User: The target is cytidylate kinase from Methanosphaera stadtmanae: MIITIGGLAGTGTSTTAKTLSQEINIPFISAGDVFRQMAVENNMTLLEFSEFAEGNDNIDKALDKRQAEIANNSENLIVEGRISAFFVNADYRIWLKAPDNVRAERISYREDKSLDTVKQEIAERTASERKRYMEIHDIDIDNLDIYDLIINTDTFNIESTVNIIKKCIENKK
The starting binder is a nanobody: QLQLQESGPGLVKPSETLSLTCTVSGGSVSAEYIDWSWIRQPPGKGLEWIGHIVDSGTTYYNPSLKNRVTISVDTSKNQFSLKLSSVTAADTAVYYCARMNMDYRKLDSRGQGTLVTVSS

This is the structural model for those sequences.
Amino acid sequence: MIITIGGLAGTGTSTTAKTLSQEINIPFISAGDVFRQMAVENNMTLLEFSEFAEGNDNIDKALDKRQAEIANNSENLIVEGRISAFFVNADYRIWLKAPDNVRAERISYREDKSLDTVKQEIAERTASERKRYMEIHDIDIDNLDIYDLIINTDTFNIESTVNIIKKCIENKK
Amino acid sequence: QLQLQESGPGLVKPSETLSLTCTVSGGSVSAEYIDWSWIRQPPGKGLEWIGHIVDSGTTYYNPSLKNRVTISVDTSKNQFSLKLSSVTAADTAVYYCARMNMDYRKLDSRGQGTLVTVSS
């Protein structure tokens, strides 16, 4: 069983993936984990690899291909990543959302930054990411048609979100 | 305001274990999308990454140091720590703890640094 969990920053994708992994005993991997592995394989620090990746679109493509390869070689895996649903051959594709103000509040608390600073960074990052995904991968991140389940994580806490996903999985497609 | 503060002995004898602690204020060591790192700068040289620990507890180490390094987290004290075993004079450096924001894949905070000298 291959599950993807995606969402914009501050929607709780990492916590949801970890909690689901523990409750259904399926391992999980994030886009961040794959990026860290690639840095080690290239004998680079994470900072060096981040700078290298900024100058090389092939690294972004390699990261997405690597997630797909890991999933294809797994019987059971939860893949956490913003665009993982577009590259991974998954049985269930899940998108988490939350209102922009809620996402900003969560990030503001997490990073100990002012709410105004976080709102500006989110707007700039979202615009930059939308452009990059279209240019590099021909992906419209605003098109949610590929997802099987969309959950508002402001409405549903972590426990409820995970229980909804478990119920979705129990009901075969 | 996030603050990172290194603490530990400034002098370590050869063959012993270097042990440092980073105390985090104004944030959580358990925060999502945050990697906690140890970095060092030997005299007259550039920065060298030692390793980092992910919020899941997974550790990543510089391959040249991997057999001598342990990074751990104490969530009850909001701290993370470095242990470097079997030190030599080559391990003399300024040691920094740092926060890497994996949403941006950038180092966004660093401690003041602490000099550790390996000497008899």
What is the site like?

Expert: It is mostly helical. The target offers hydrophobic Phe35, Leu46 and Leu47, acidic Glu80, Glu111 and Glu121, and basic Arg36, Arg82 and Arg110. Every structure and outcome here is computed, not measured. The starting nanobody has no reliable placement on the target. Numbering runs sequentially along each chain, without an antibody scheme.

User: What does Arg105Leu in the binder's CDR3 do?

Expert: It ranks worse than the start. Neither design is placed reliably, so contacts cannot say why. The parent, meaning the best design so far, stays the same.

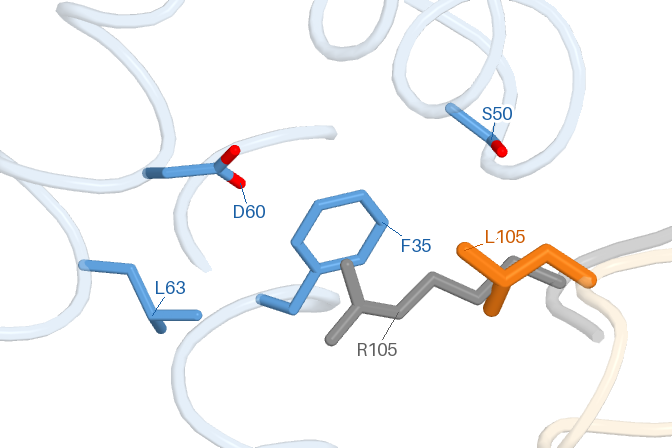
Arg105Leu, with the old side chain gray, the new one orange, and target Phe35, Ser50, Asp60 and Leu63 blue. Only one of the repeated predictions is pictured each time, with dashes for its possible hydrogen bonds; only those that persist from model to model count as bonds in the text.

User: And Val54Asp in CDR2?

Expert: This mutation is predicted to diminish binding and is dropped. It exchanges a hydrophobic side chain for an acid, but the pose remains too uncertain to interpret.

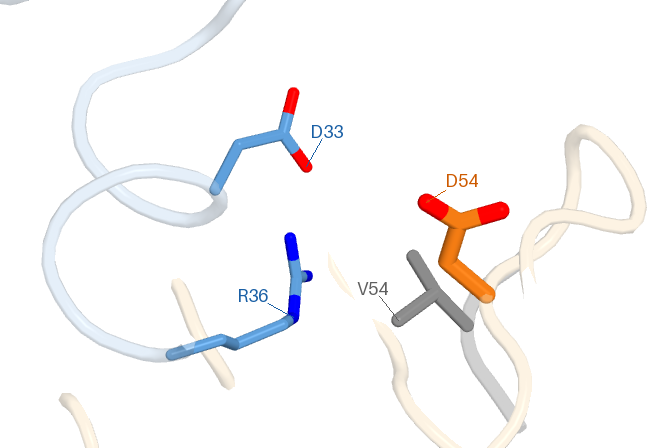
Val54Asp with target Asp33 and Arg36.

User: What about Tyr104Arg in CDR3?

Expert: It ranks better and becomes the parent. A credible pose emerges, with Arg104 forming salt bridges to target Glu111 and Glu121. Pairing with these acids plausibly outweighs repulsion from the target's nearby Lys113.

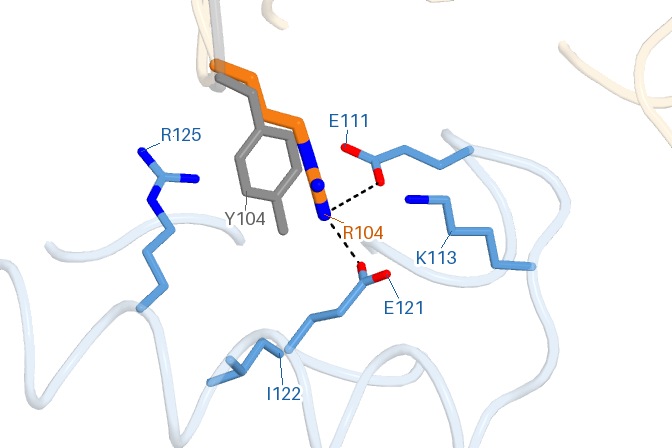
Tyr104Arg with target Glu111, Lys113, Glu121 and Arg125.

User: How does Tyr33Lys in CDR1 fare?

Expert: It is predicted to boost binding slightly, and is carried forward. Like the tyrosine, lysine hydrogen-bonds to target Thr13 and rests against Ser14. It trades contact with target Arg110 for a salt bridge to Glu80, which may explain the small gain.

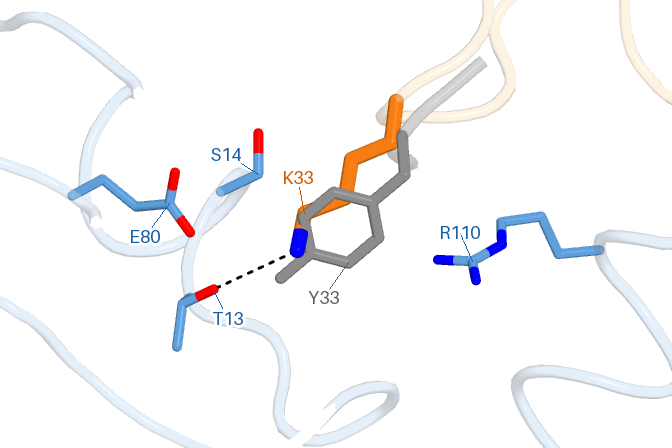
Tyr33Lys with target Thr13, Ser14, Glu80 and Arg110.

User: What happens with Val54Pro?

Expert: The variant ranks better and takes over as parent. Both residues lie against target Arg36, so the contacts do not explain the gain. Proline restricts the backbone and might steady CDR2.

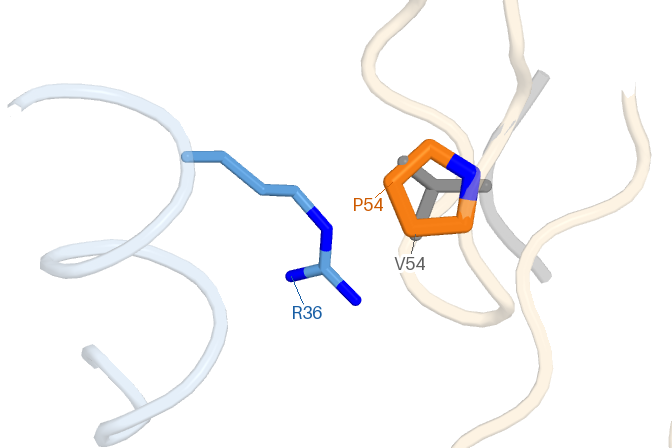
Val54Pro with target Arg36.

User: And Glu32Tyr in CDR1?

Expert: It ranks far worse. The parent's glutamate hydrogen-bonds to target Thr15, whereas with tyrosine the nanobody can no longer be placed with confidence. Glu32 stays.

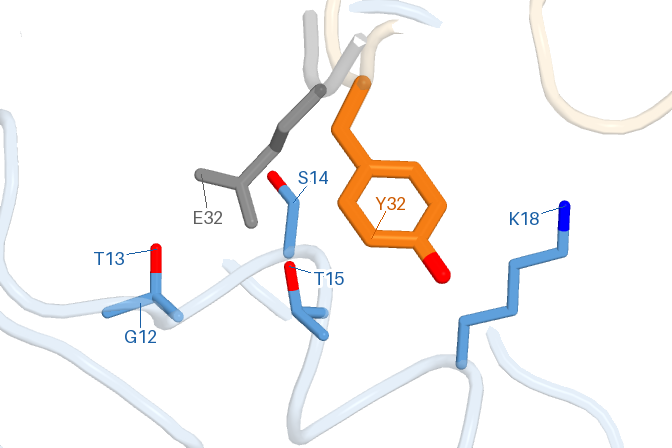
Glu32Tyr with target Gly12, Ser14, Thr15 and Lys18.

User: What does the reversal Arg104Tyr do in this parent?

Expert: Predicted binding diminishes. Tyrosine hydrogen-bonds to target Glu121 and leans on Arg125, but gives up both salt bridges and the contact with Glu111. Binder Arg105 also loses its bridge to target Asp60. New contacts elsewhere apparently fail to compensate.

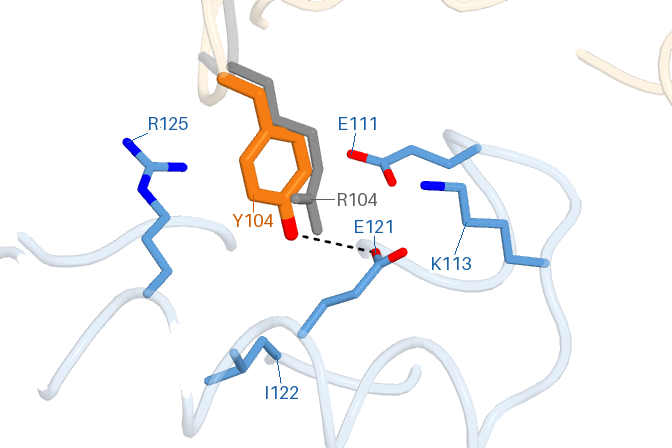
Arg104Tyr with target Glu111, Lys113, Glu121 and Arg125.

User: How about Pro54Tyr?

Expert: It ranks worse. Tyrosine keeps the contact with target Arg36 and adds a hydrogen bond to Asp33, but binder Asp35 and Met102 both lose touch with target Leu46. That lost packing may cost more than the new bond supplies.

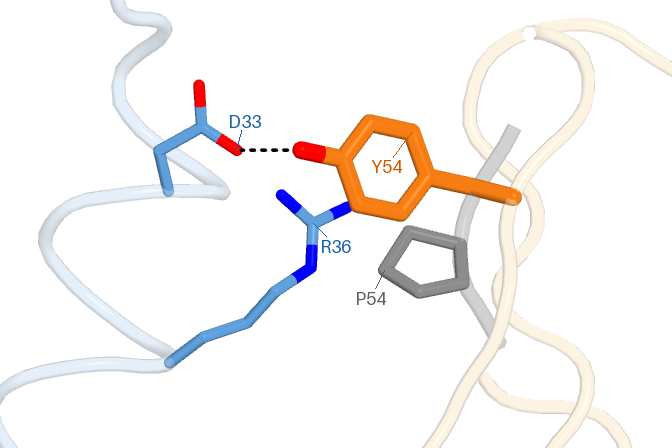
Pro54Tyr with target Asp33 and Arg36.

User: What comes of Met100Thr in CDR3?

Expert: It is predicted to diminish binding. Methionine sits against target Leu46, which the shorter, more polar threonine only grazes. This suggests that the position needs hydrophobic reach.

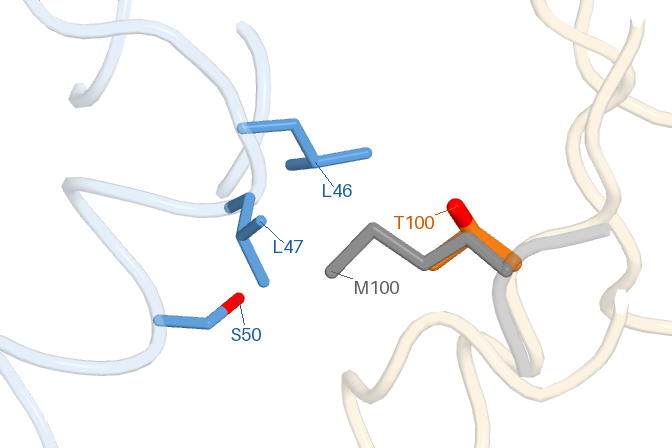
Met100Thr with target Leu46, Leu47 and Ser50.

User: And Met102Thr, in the same loop?

Expert: That variant ranks far worse, so the parent keeps both methionines. Met102 nestles against target Arg36 and Leu46, while threonine scarcely reaches either. Contacts shift elsewhere too, but losing a long nonpolar side chain here is the likeliest cause.

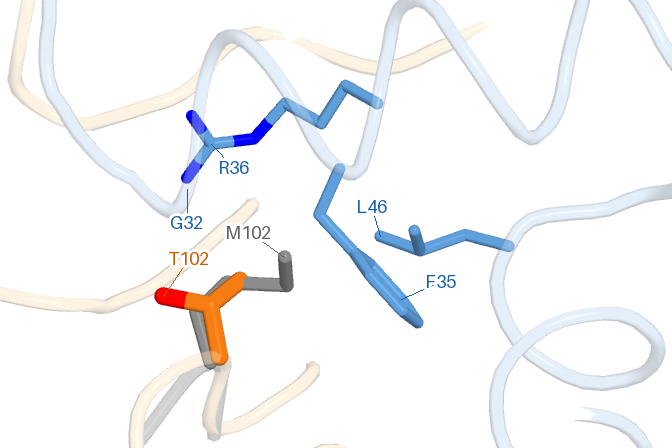
Met102Thr with target Gly32, Phe35, Arg36 and Leu46.

User: What does Arg104His do?

Expert: The ranking is essentially unchanged, and arginine stays. Histidine replaces the salt bridges with a hydrogen bond to target Glu111 and avoids the repulsion from Lys113. The bridges therefore seem dispensable. Engaging Glu111, as arginine and histidine do and tyrosine does not, may matter more.

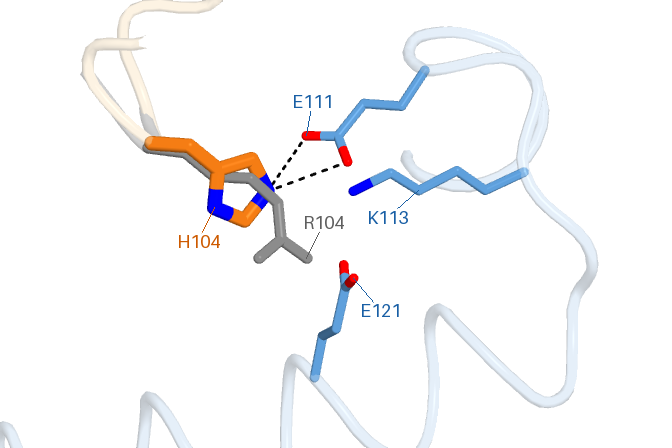
Arg104His with target Glu111, Lys113 and Glu121.

User: How does Met100Phe compare?

Expert: It is predicted to boost binding and joins the parent. The ring retains methionine's contact with target Leu46 and extends to Leu47, while binder Met102 gains contacts with target Gly32 and Phe35. Fuller coverage of this hydrophobic patch would explain the gain and fits the threonine result.

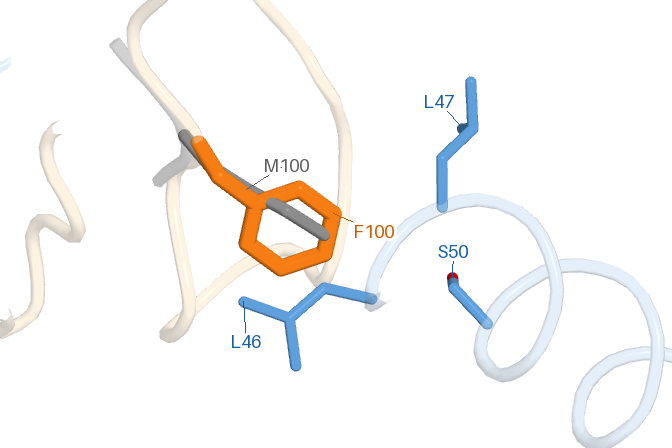
Met100Phe with target Leu46, Leu47 and Ser50.

User: What about Glu32Asp?

Expert: It ranks about level with the parent and is not kept. Glutamate touches target Gly12 and Ser14 and hydrogen-bonds to Thr15, including its backbone. The shorter aspartate instead hydrogen-bonds to Ser14 and forms a salt bridge with target Lys18, apparently an even exchange.

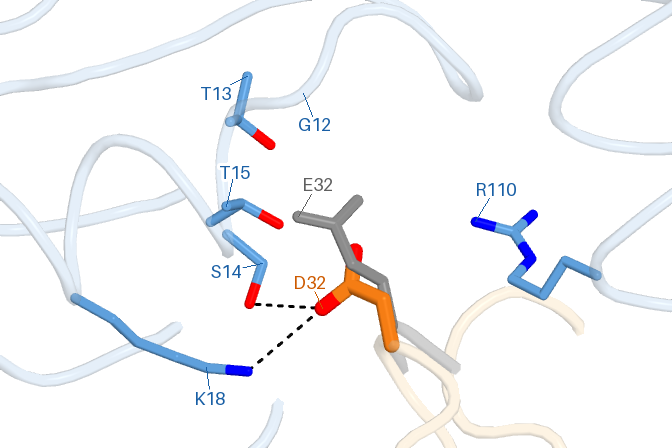
Glu32Asp with target Gly12, Ser14, Thr15 and Lys18.

User: And Glu32Trp?

Expert: Predicted binding hardly changes, so Glu32 remains. Tryptophan gives up the hydrogen bonds and settles against target Gly10, Arg106 and Arg110. Since a large neutral ring is tolerated in this parent, neither bulk nor lost charge readily explains the earlier tyrosine result.

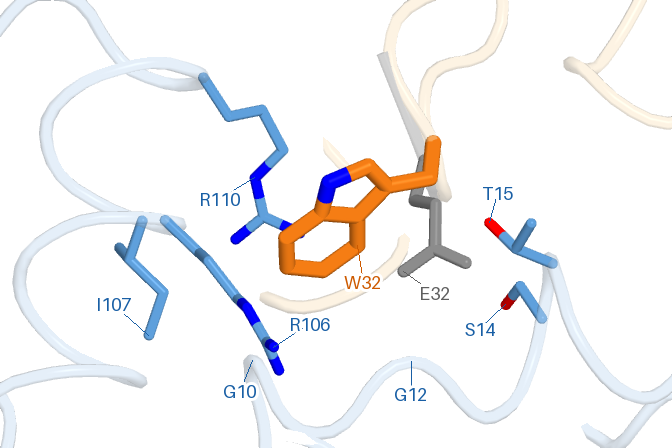
Glu32Trp with target Gly10, Thr15, Arg106 and Arg110.

User: What is the effect of Arg99Trp in CDR3?

Expert: It ranks worse. Arginine hydrogen-bonds to the backbone of target Arg110, whereas tryptophan finds no lasting partner. Losing that bond, along with the one from binder Asp55 to target Ser14, may account for the decline.

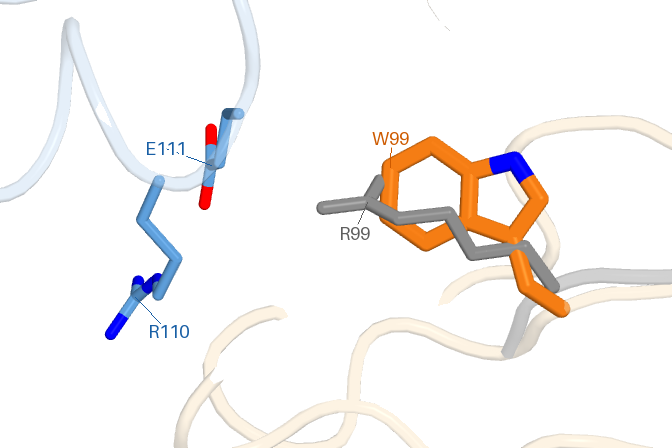
Arg99Trp with target Arg110 and Glu111.

User: And Lys33Gly?

Expert: The mutation is predicted to diminish binding. Glycine makes no consistent contact, forfeiting lysine's packing against target Ser14 and its salt bridge to Glu80. Binder Arg104 also loses its bridge to target Glu111. Removing the like charge near target Arg82 seems too little compensation.

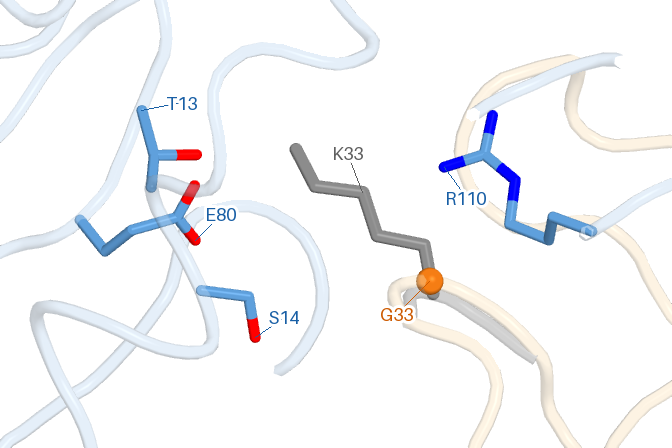
Lys33Gly with target Thr13, Ser14, Glu80 and Arg110.

User: Which design is best overall?

Expert: The variant carrying Tyr33Lys/Val54Pro/Met100Phe/Tyr104Arg: QLQLQESGPGLVKPSETLSLTCTVSGGSVSAEKIDWSWIRQPPGKGLEWIGHIPDSGTTYYNPSLKNRVTISVDTSKNQFSLKLSSVTAADTAVYYCARFNMDRRKLDSRGQGTLVTVSS
It ranks far better than the start, though confidence in its predicted interface is moderate.

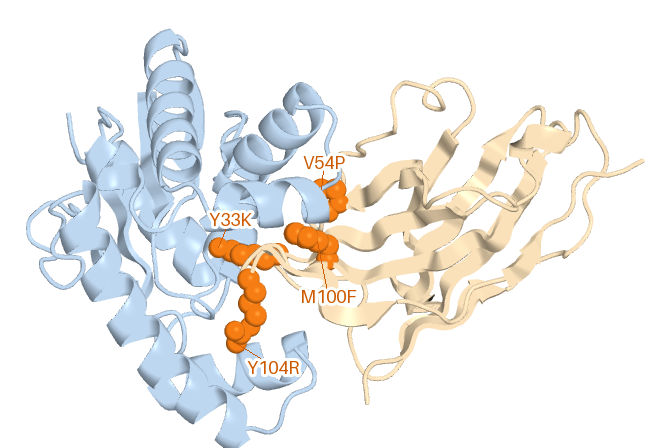
The whole final complex, with the target pale blue, the binder pale orange, and side chains that differ from the start as orange spheres.

User: What does this target want from a binder?

Expert: The predictions favor a CDR3 with large hydrophobic side chains, Phe100 and Met102, covering the target's Phe35, Leu46 and Leu47 patch. Around these they favor polar partners: arginine or histidine at binder position 104 for target Glu111, Lys33 for target Glu80, and Arg99 for the backbone of target Arg110. Proline is the best residue tried at binder position 54.

Binder Arg105 pairs with target Asp60 in the final model and seems worth keeping. Binder Asp103 bridges to target Arg82, Arg110 and Arg125, though no variant tests it. Binder position 32 accepts glutamate, aspartate or tryptophan.

In the binder, the predictions most strongly disfavor threonine at 102 and tyrosine at 32. They also argue against threonine at 100, glycine at 33, tryptophan at 99, tyrosine at 104, leucine at 105, and aspartate or tyrosine at 54.